Biochemist: The target is molybdenum cofactor biosynthesis protein B from an FCB group bacterium, or possibly one domain of it.

Target sequence: MAKGQNHHEKQVERVGCWVITVSDTRTPETDESGRSIQEGLEAHGHRVLLYRIIKDEPSQIRRLLEEARGDERVQAVILTGGTGISSRDTTYEVVHEFIDKELPGFGELFRWLSFQEVGPRAILSRATAGAMGGKLLFSLPGSSRAVTMALKELILPLLGHAVYELGKC

Starting binder, a 64-residue minibinder: MSLDETLAAYRARGYPVRRVVTADGRVYYYVDVSAADGDDDDDDYREYHSYRYDPARGRWRRLS

Where does it sit?

Structural biologist: The binder's third strand pairs with the target's strand around Tyr51 and Ile53, while its sheet covers a helical face bearing target Glu29, Arg35, Gln38, Glu39 and Glu42. All structures and effects on binding here are computed predictions, not laboratory measurements. Each step mutates the template, meaning the best binder so far.

Biochemist: Is predicted binding preserved, improved or reduced following Arg46→His + Tyr48→Asp? Arg46 makes a backbone hydrogen bond with target Ile53. Tyr48 makes one with target Tyr51 and lies against Pro28, Tyr51 and Ile53.

Structural biologist: Greatly reduced, with no reliable placement of the binder. A charge probably suits that hydrophobic patch poorly, though this step cannot separate the mutations.

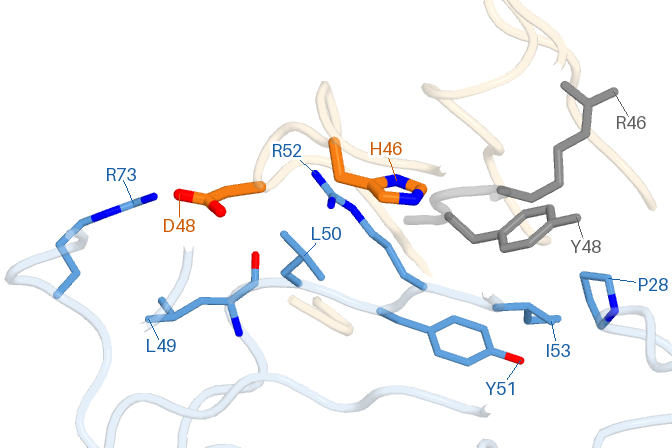
Arg46→His + Tyr48→Asp overlaid on the template's pose near target Pro28, Tyr51 and Ile53, with old side chains gray, new ones orange and target residues blue. In every panel, a dashed line is a polar contact in that particular model; the description keeps to bonds found in a majority of the models.

Biochemist: Tell me whether Tyr45→Val affects predicted binding. This loop tyrosine rests against target Arg52 and Ile54.

Structural biologist: It seems to: binding improves, and this becomes the template. Valine keeps Ile54 and trades Arg52 for Gln60. A compact, branched side chain may fit better where the loop enters the strand.

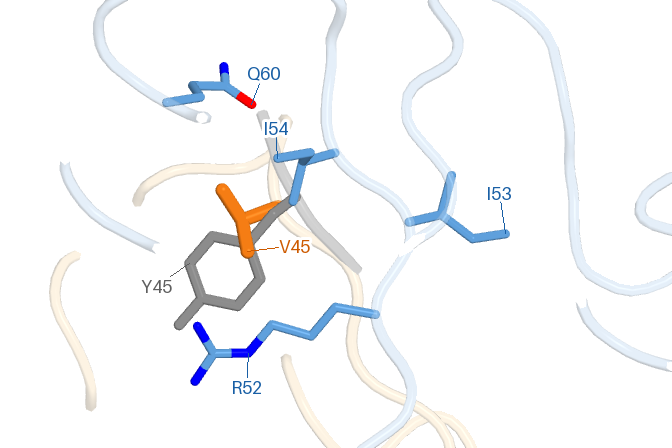
Tyr45→Val with target Arg52, Ile54 and Gln60.

Biochemist: Would Val20→His + Val45→Tyr loosen the modelled grip? Val20, in the first strand, touches target Glu29; Val45 touches target Ile54 and Gln60.

Structural biologist: No, it stays about the same, so the template stands. His20 adds a hydrogen bond to Glu29's backbone and Tyr45 returns to Arg52, while some contacts elsewhere lapse. The histidine may offset the loss of Val45.

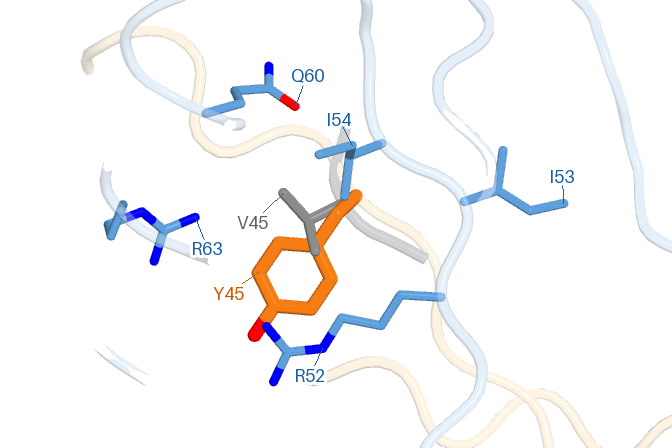
Val45→Tyr with target Arg52, Ile54 and Gln60.

Biochemist: How does predicted binding fare with Asp44→Ser + Leu63→Tyr? Loop residue Asp44 touches target Lys55 and hydrogen-bonds to Gln60. Leu63, in the fourth strand, lies against target Glu39 and Glu42.

Structural biologist: It falls sharply. Ser44 keeps both partners and adds a backbone bond to Lys55, but Tyr63 reaches only Glu42. Salt bridges from binder Arg61 to target Glu39 and binder Asp42 to target Arg63 disappear. The bulkier ring or the lost charge could be responsible.

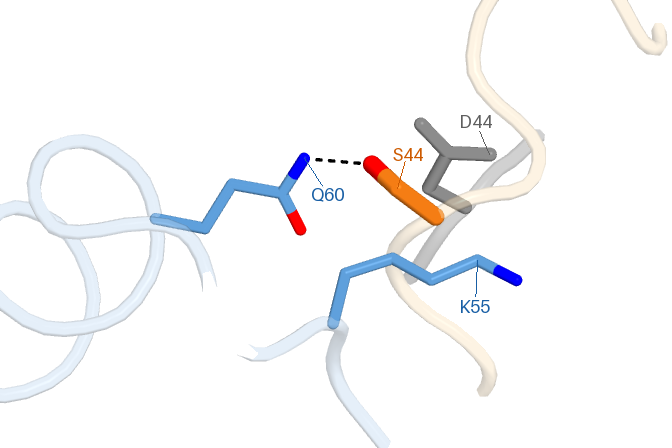
Asp44→Ser with target Lys55 and Gln60.

Biochemist: Does Arg18→Leu + Tyr48→Thr affect modelled binding? Arg18, in the first strand, forms a salt bridge with target Glu29, and Tyr48 covers the target's Pro28 patch.

Structural biologist: It seems to: binding weakens greatly, leaving no dependable pose. Leucine cannot pair with glutamate, and threonine is probably too short to cover the patch. Either might be enough.

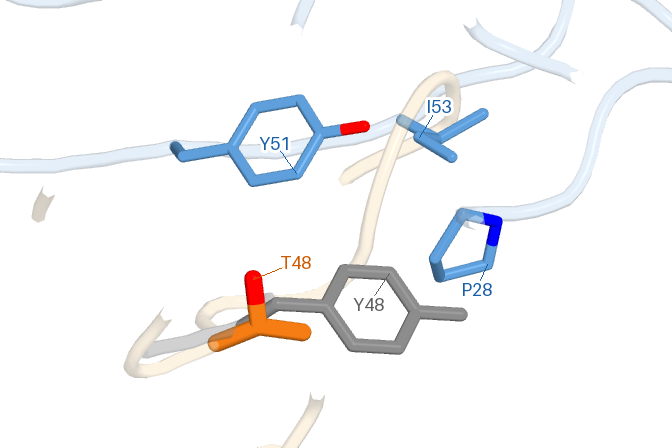
Tyr48→Thr overlaid on the template's pose, with target Pro28, Tyr51 and Ile53.

Biochemist: Would an Arg46→Asp + Ser64→Val variant be expected to lose grip? Arg46 has its backbone bond to target Ile53; the terminal Ser64 hydrogen-bonds to target Gln38 and touches Val48.

Structural biologist: Yes, badly, and its position becomes uncertain. Valine lacks serine's hydroxyl, and aspartate is a poor strand former beside an already acidic loop. Both are plausible causes.

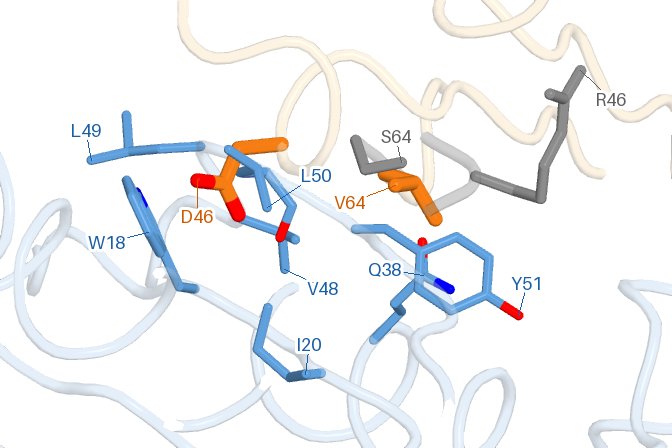
Arg46→Asp + Ser64→Val overlaid on the template's pose, with target Gln38, Val48 and Tyr51.

Biochemist: Is computed binding preserved, improved or reduced by Tyr30→Phe? This second-strand ring meets target Pro28, Arg35 and Tyr51.

Structural biologist: Preserved, and the template is unchanged. Phenylalanine meets the same residues, suggesting that the ring matters more than the hydroxyl.

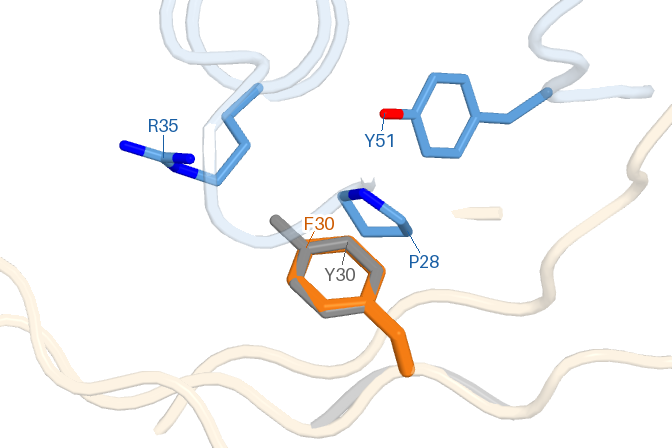
Tyr30→Phe with target Pro28, Arg35 and Tyr51.

Biochemist: Tell me whether Asp44→Leu + Val45→Thr alters the prediction. Asp44 contacts target Lys55 and Gln60, and Val45 contacts target Ile54 and Gln60.

Structural biologist: It seems to: binding weakens severely, and no convincing complex forms. Leucine removes a hydrogen-bonding side chain, while threonine brings a hydroxyl toward Ile54. Either could mismatch its surroundings.

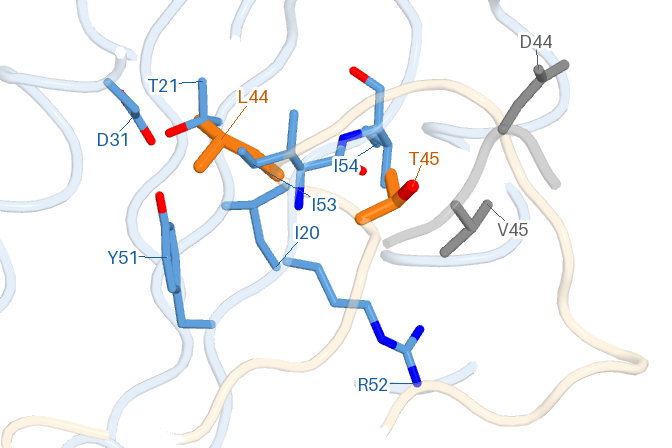
Asp44→Leu + Val45→Thr overlaid on the template's pose, with target Arg52, Ile53 and Ile54.

Biochemist: Would Thr22→Leu + Arg46→Tyr cost grip in the model? Thr22, in the first strand, only grazes target Arg35, and Arg46 pairs with target Ile53 through the backbone.

Structural biologist: Yes, a great deal; the binder has no settled placement. The contacts don't explain this. Arginine's charge might help the acidic binder hold its shape, but it never changes alone.

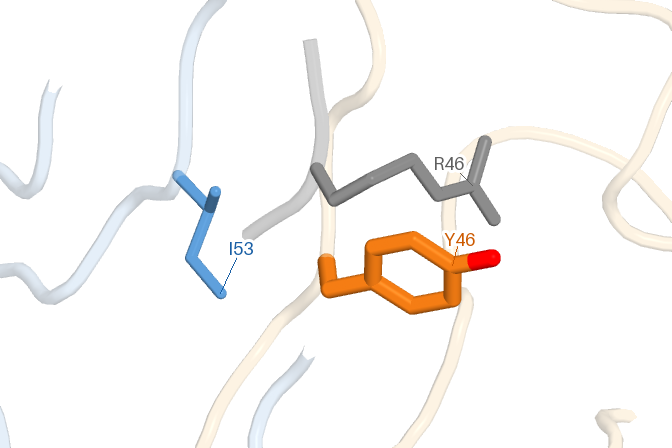
Arg46→Tyr overlaid on the template's pose, with target Ile53.

Biochemist: What happens to predicted binding after Tyr30→Phe + Ser50→Val? Tyr30 meets target Pro28, Arg35 and Tyr51; Ser50, in the third strand, hydrogen-bonds to target Gln38.

Structural biologist: It drops steeply, with no trustworthy pose. Phe30 alone is tolerated, so suspicion falls on Val50, whose side chain cannot hydrogen-bond to Gln38.

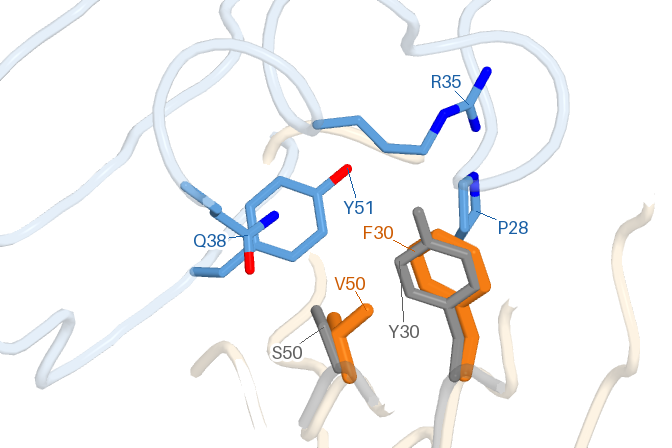
Tyr30→Phe + Ser50→Val overlaid on the template's pose, with target Pro28, Arg35, Gln38 and Tyr51.

Biochemist: Does Asp24→Glu affect modelled binding? This loop residue has no lasting contact with the target.

Structural biologist: It doesn't appear to, so we keep the template. Glutamate makes no lasting contact either and carries the same charge.

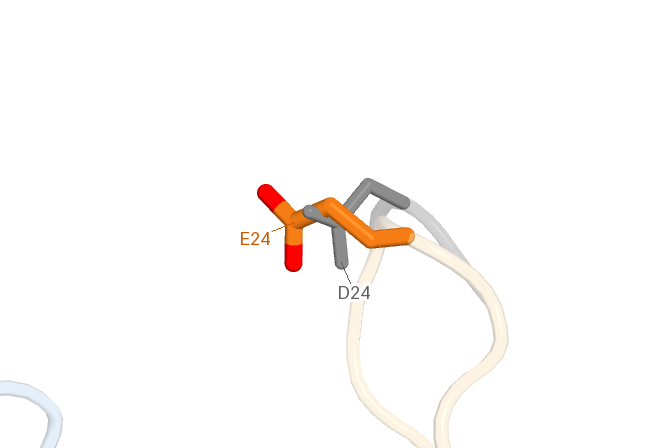
Asp24→Glu, with no target residue close enough to draw.

Biochemist: With Ser50→Thr, at the hydrogen bond to target Gln38, would the predicted grip loosen?

Structural biologist: No, it stays about level, and the template remains. Threonine keeps the bond and also presses against Gln38, although binder Arg61 loses its bridge to target Glu39. Threonine resembles valine in shape, so the hydroxyl is probably what counts.

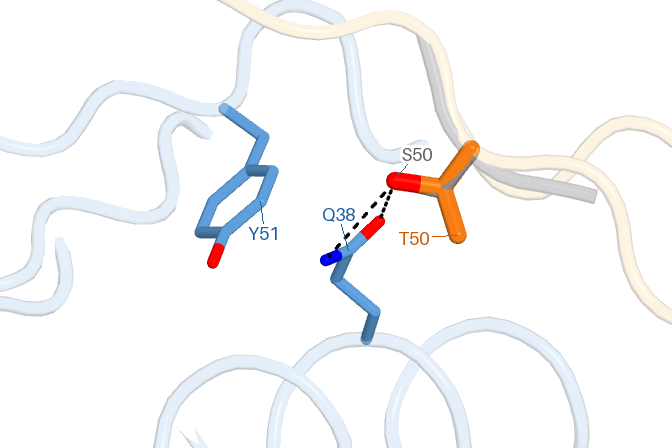
Ser50→Thr with target Gln38 and Tyr51.

Biochemist: Is predicted binding preserved, improved or reduced following Asp43→Ala + Tyr51→Phe? These binder residues, in the loop and third strand, have no persistent target contacts.

Structural biologist: Improved, and both mutations enter the template. Neither new residue holds a target contact, so the contacts offer no explanation. Less charge crowding in the loop or better internal packing might help, but neither mutation can take sole credit.

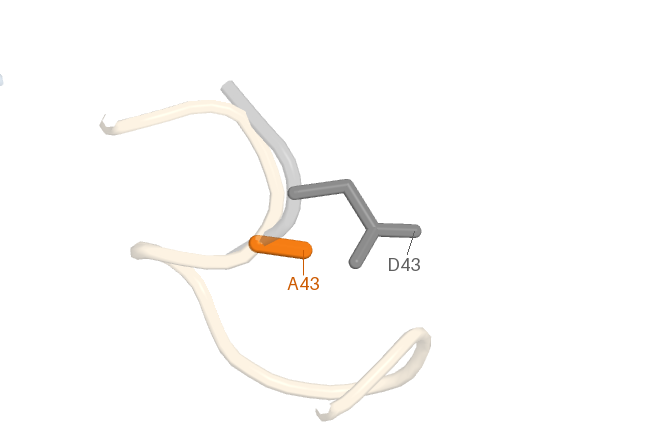
Asp43→Ala, with no target residue close enough to draw.

Biochemist: Tell me whether Asp42→Glu changes computed binding. This loop aspartate forms a salt bridge with target Arg63.

Structural biologist: It doesn't appear to, and it isn't carried forward. The glutamate only brushes Arg63. Binder Asp41 gains a backbone hydrogen bond to target Gln60 as Asp44 loses its bond there, so the loop seems able to compensate.

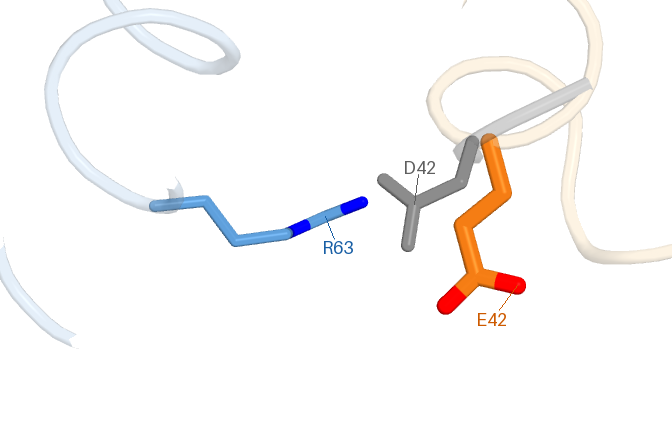
Asp42→Glu with target Arg63.

Biochemist: Would a Glu47→Tyr variant lose grip in the prediction? Glu47, in the third strand, lies against target Leu50 and Arg52 and forms a salt bridge with that arginine.

Structural biologist: Yes, it loosens greatly. Tyrosine still touches Arg52, but the bridge and the Leu50 contact vanish, as does binder Asp41's bridge to target Arg63. A ring apparently cannot replace the charge pairing.

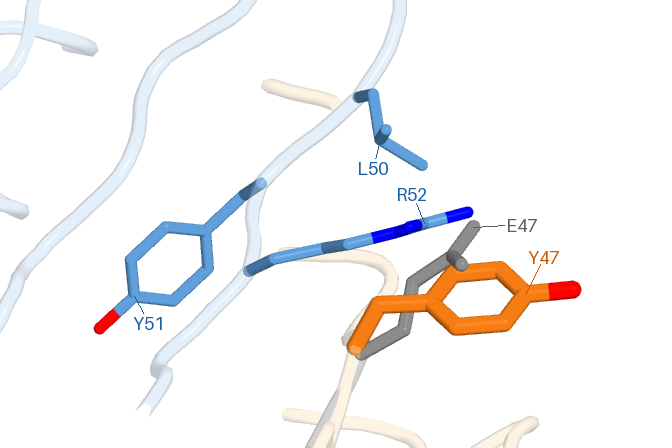
Glu47→Tyr with target Leu50, Tyr51 and Arg52.

Biochemist: Where does Tyr48→Asp alone leave predicted binding? The tyrosine covers target Pro28, Tyr51 and Ile53.

Structural biologist: Much reduced, without a credible docked position. This mutation is therefore enough to account for the first step's result. Losing the ring and placing a charge against hydrophobic residues probably undermines the strand pairing.

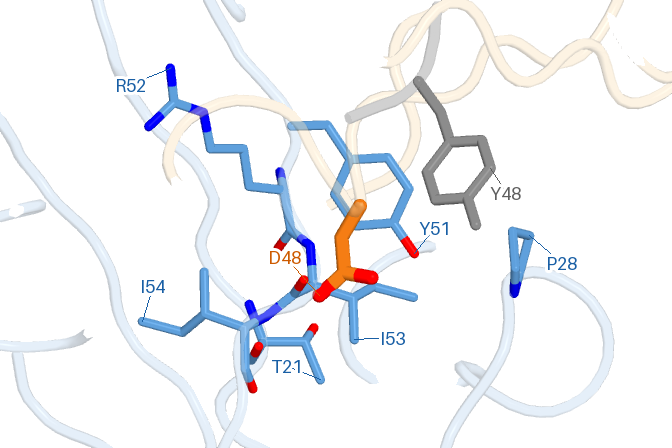
Tyr48→Asp overlaid on the template's pose, with target Pro28, Tyr51 and Ile53.

Biochemist: Does Arg52→Lys affect modelled binding? This third-strand binder arginine forms a salt bridge with target Glu39.

Structural biologist: It doesn't appear to, so the template keeps arginine. Lysine preserves the bridge and leans against Glu39, suggesting that either positive side chain serves.

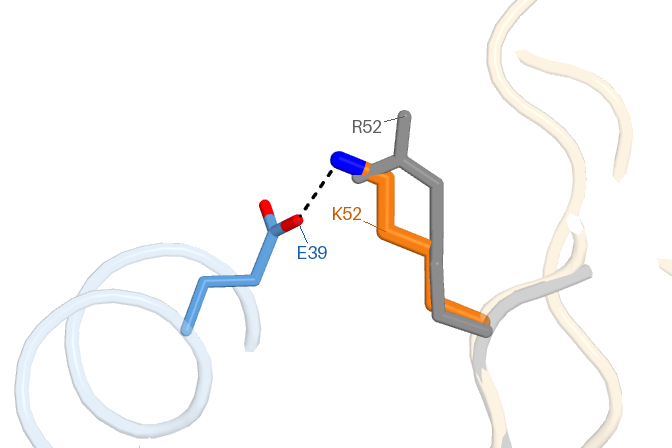
Arg52→Lys with target Glu39.

Biochemist: Which design comes out best overall?

Structural biologist: The one carrying Asp43→Ala + Tyr45→Val + Tyr51→Phe. It is predicted to bind far better than the starting design, with a confidently modelled interface.

Final sequence: MSLDETLAAYRARGYPVRRVVTADGRVYYYVDVSAADGDDDDADVREYHSFRYDPARGRWRRLS

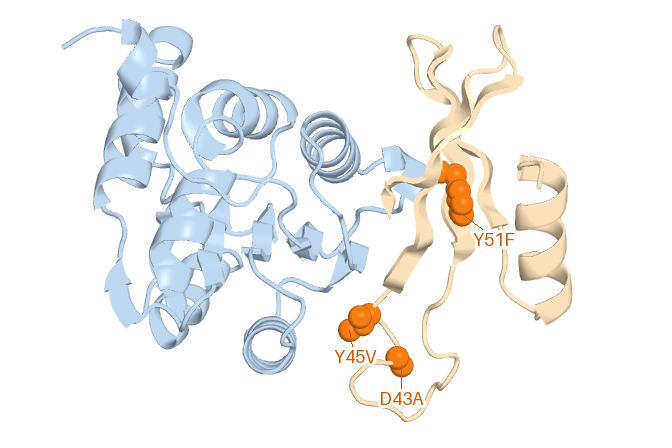
The final complex, with the target pale blue, the binder pale orange and side chains that differ from the start as orange spheres.

Biochemist: So what does this target want from a binder?

Structural biologist: The predictions favor a strand paired with target Tyr51 and Ile53 through binder positions 48 and 46. Around it, they favor aromatic rings at binder 48 and 30 over target Pro28, glutamate at 47 facing target Arg52, and compact valine at 45 against target Ile54. Binder 50 needs a small hydroxyl side chain for target Gln38, and binder 52 takes arginine or lysine opposite target Glu39. Further out, binder Arg18 and Arg61 meet target glutamates, and the acidic loop meets target Arg63. Ala43 and Phe51 are favored as a pair.

The clearest things to avoid are aspartate at binder 48, tyrosine at 47 and probably valine at 50. Binder Arg18, Thr22, Asp44, Arg46, Leu63 and Ser64 are also best kept, though the predicted losses there all come from paired mutations, so their individual importance is uncertain.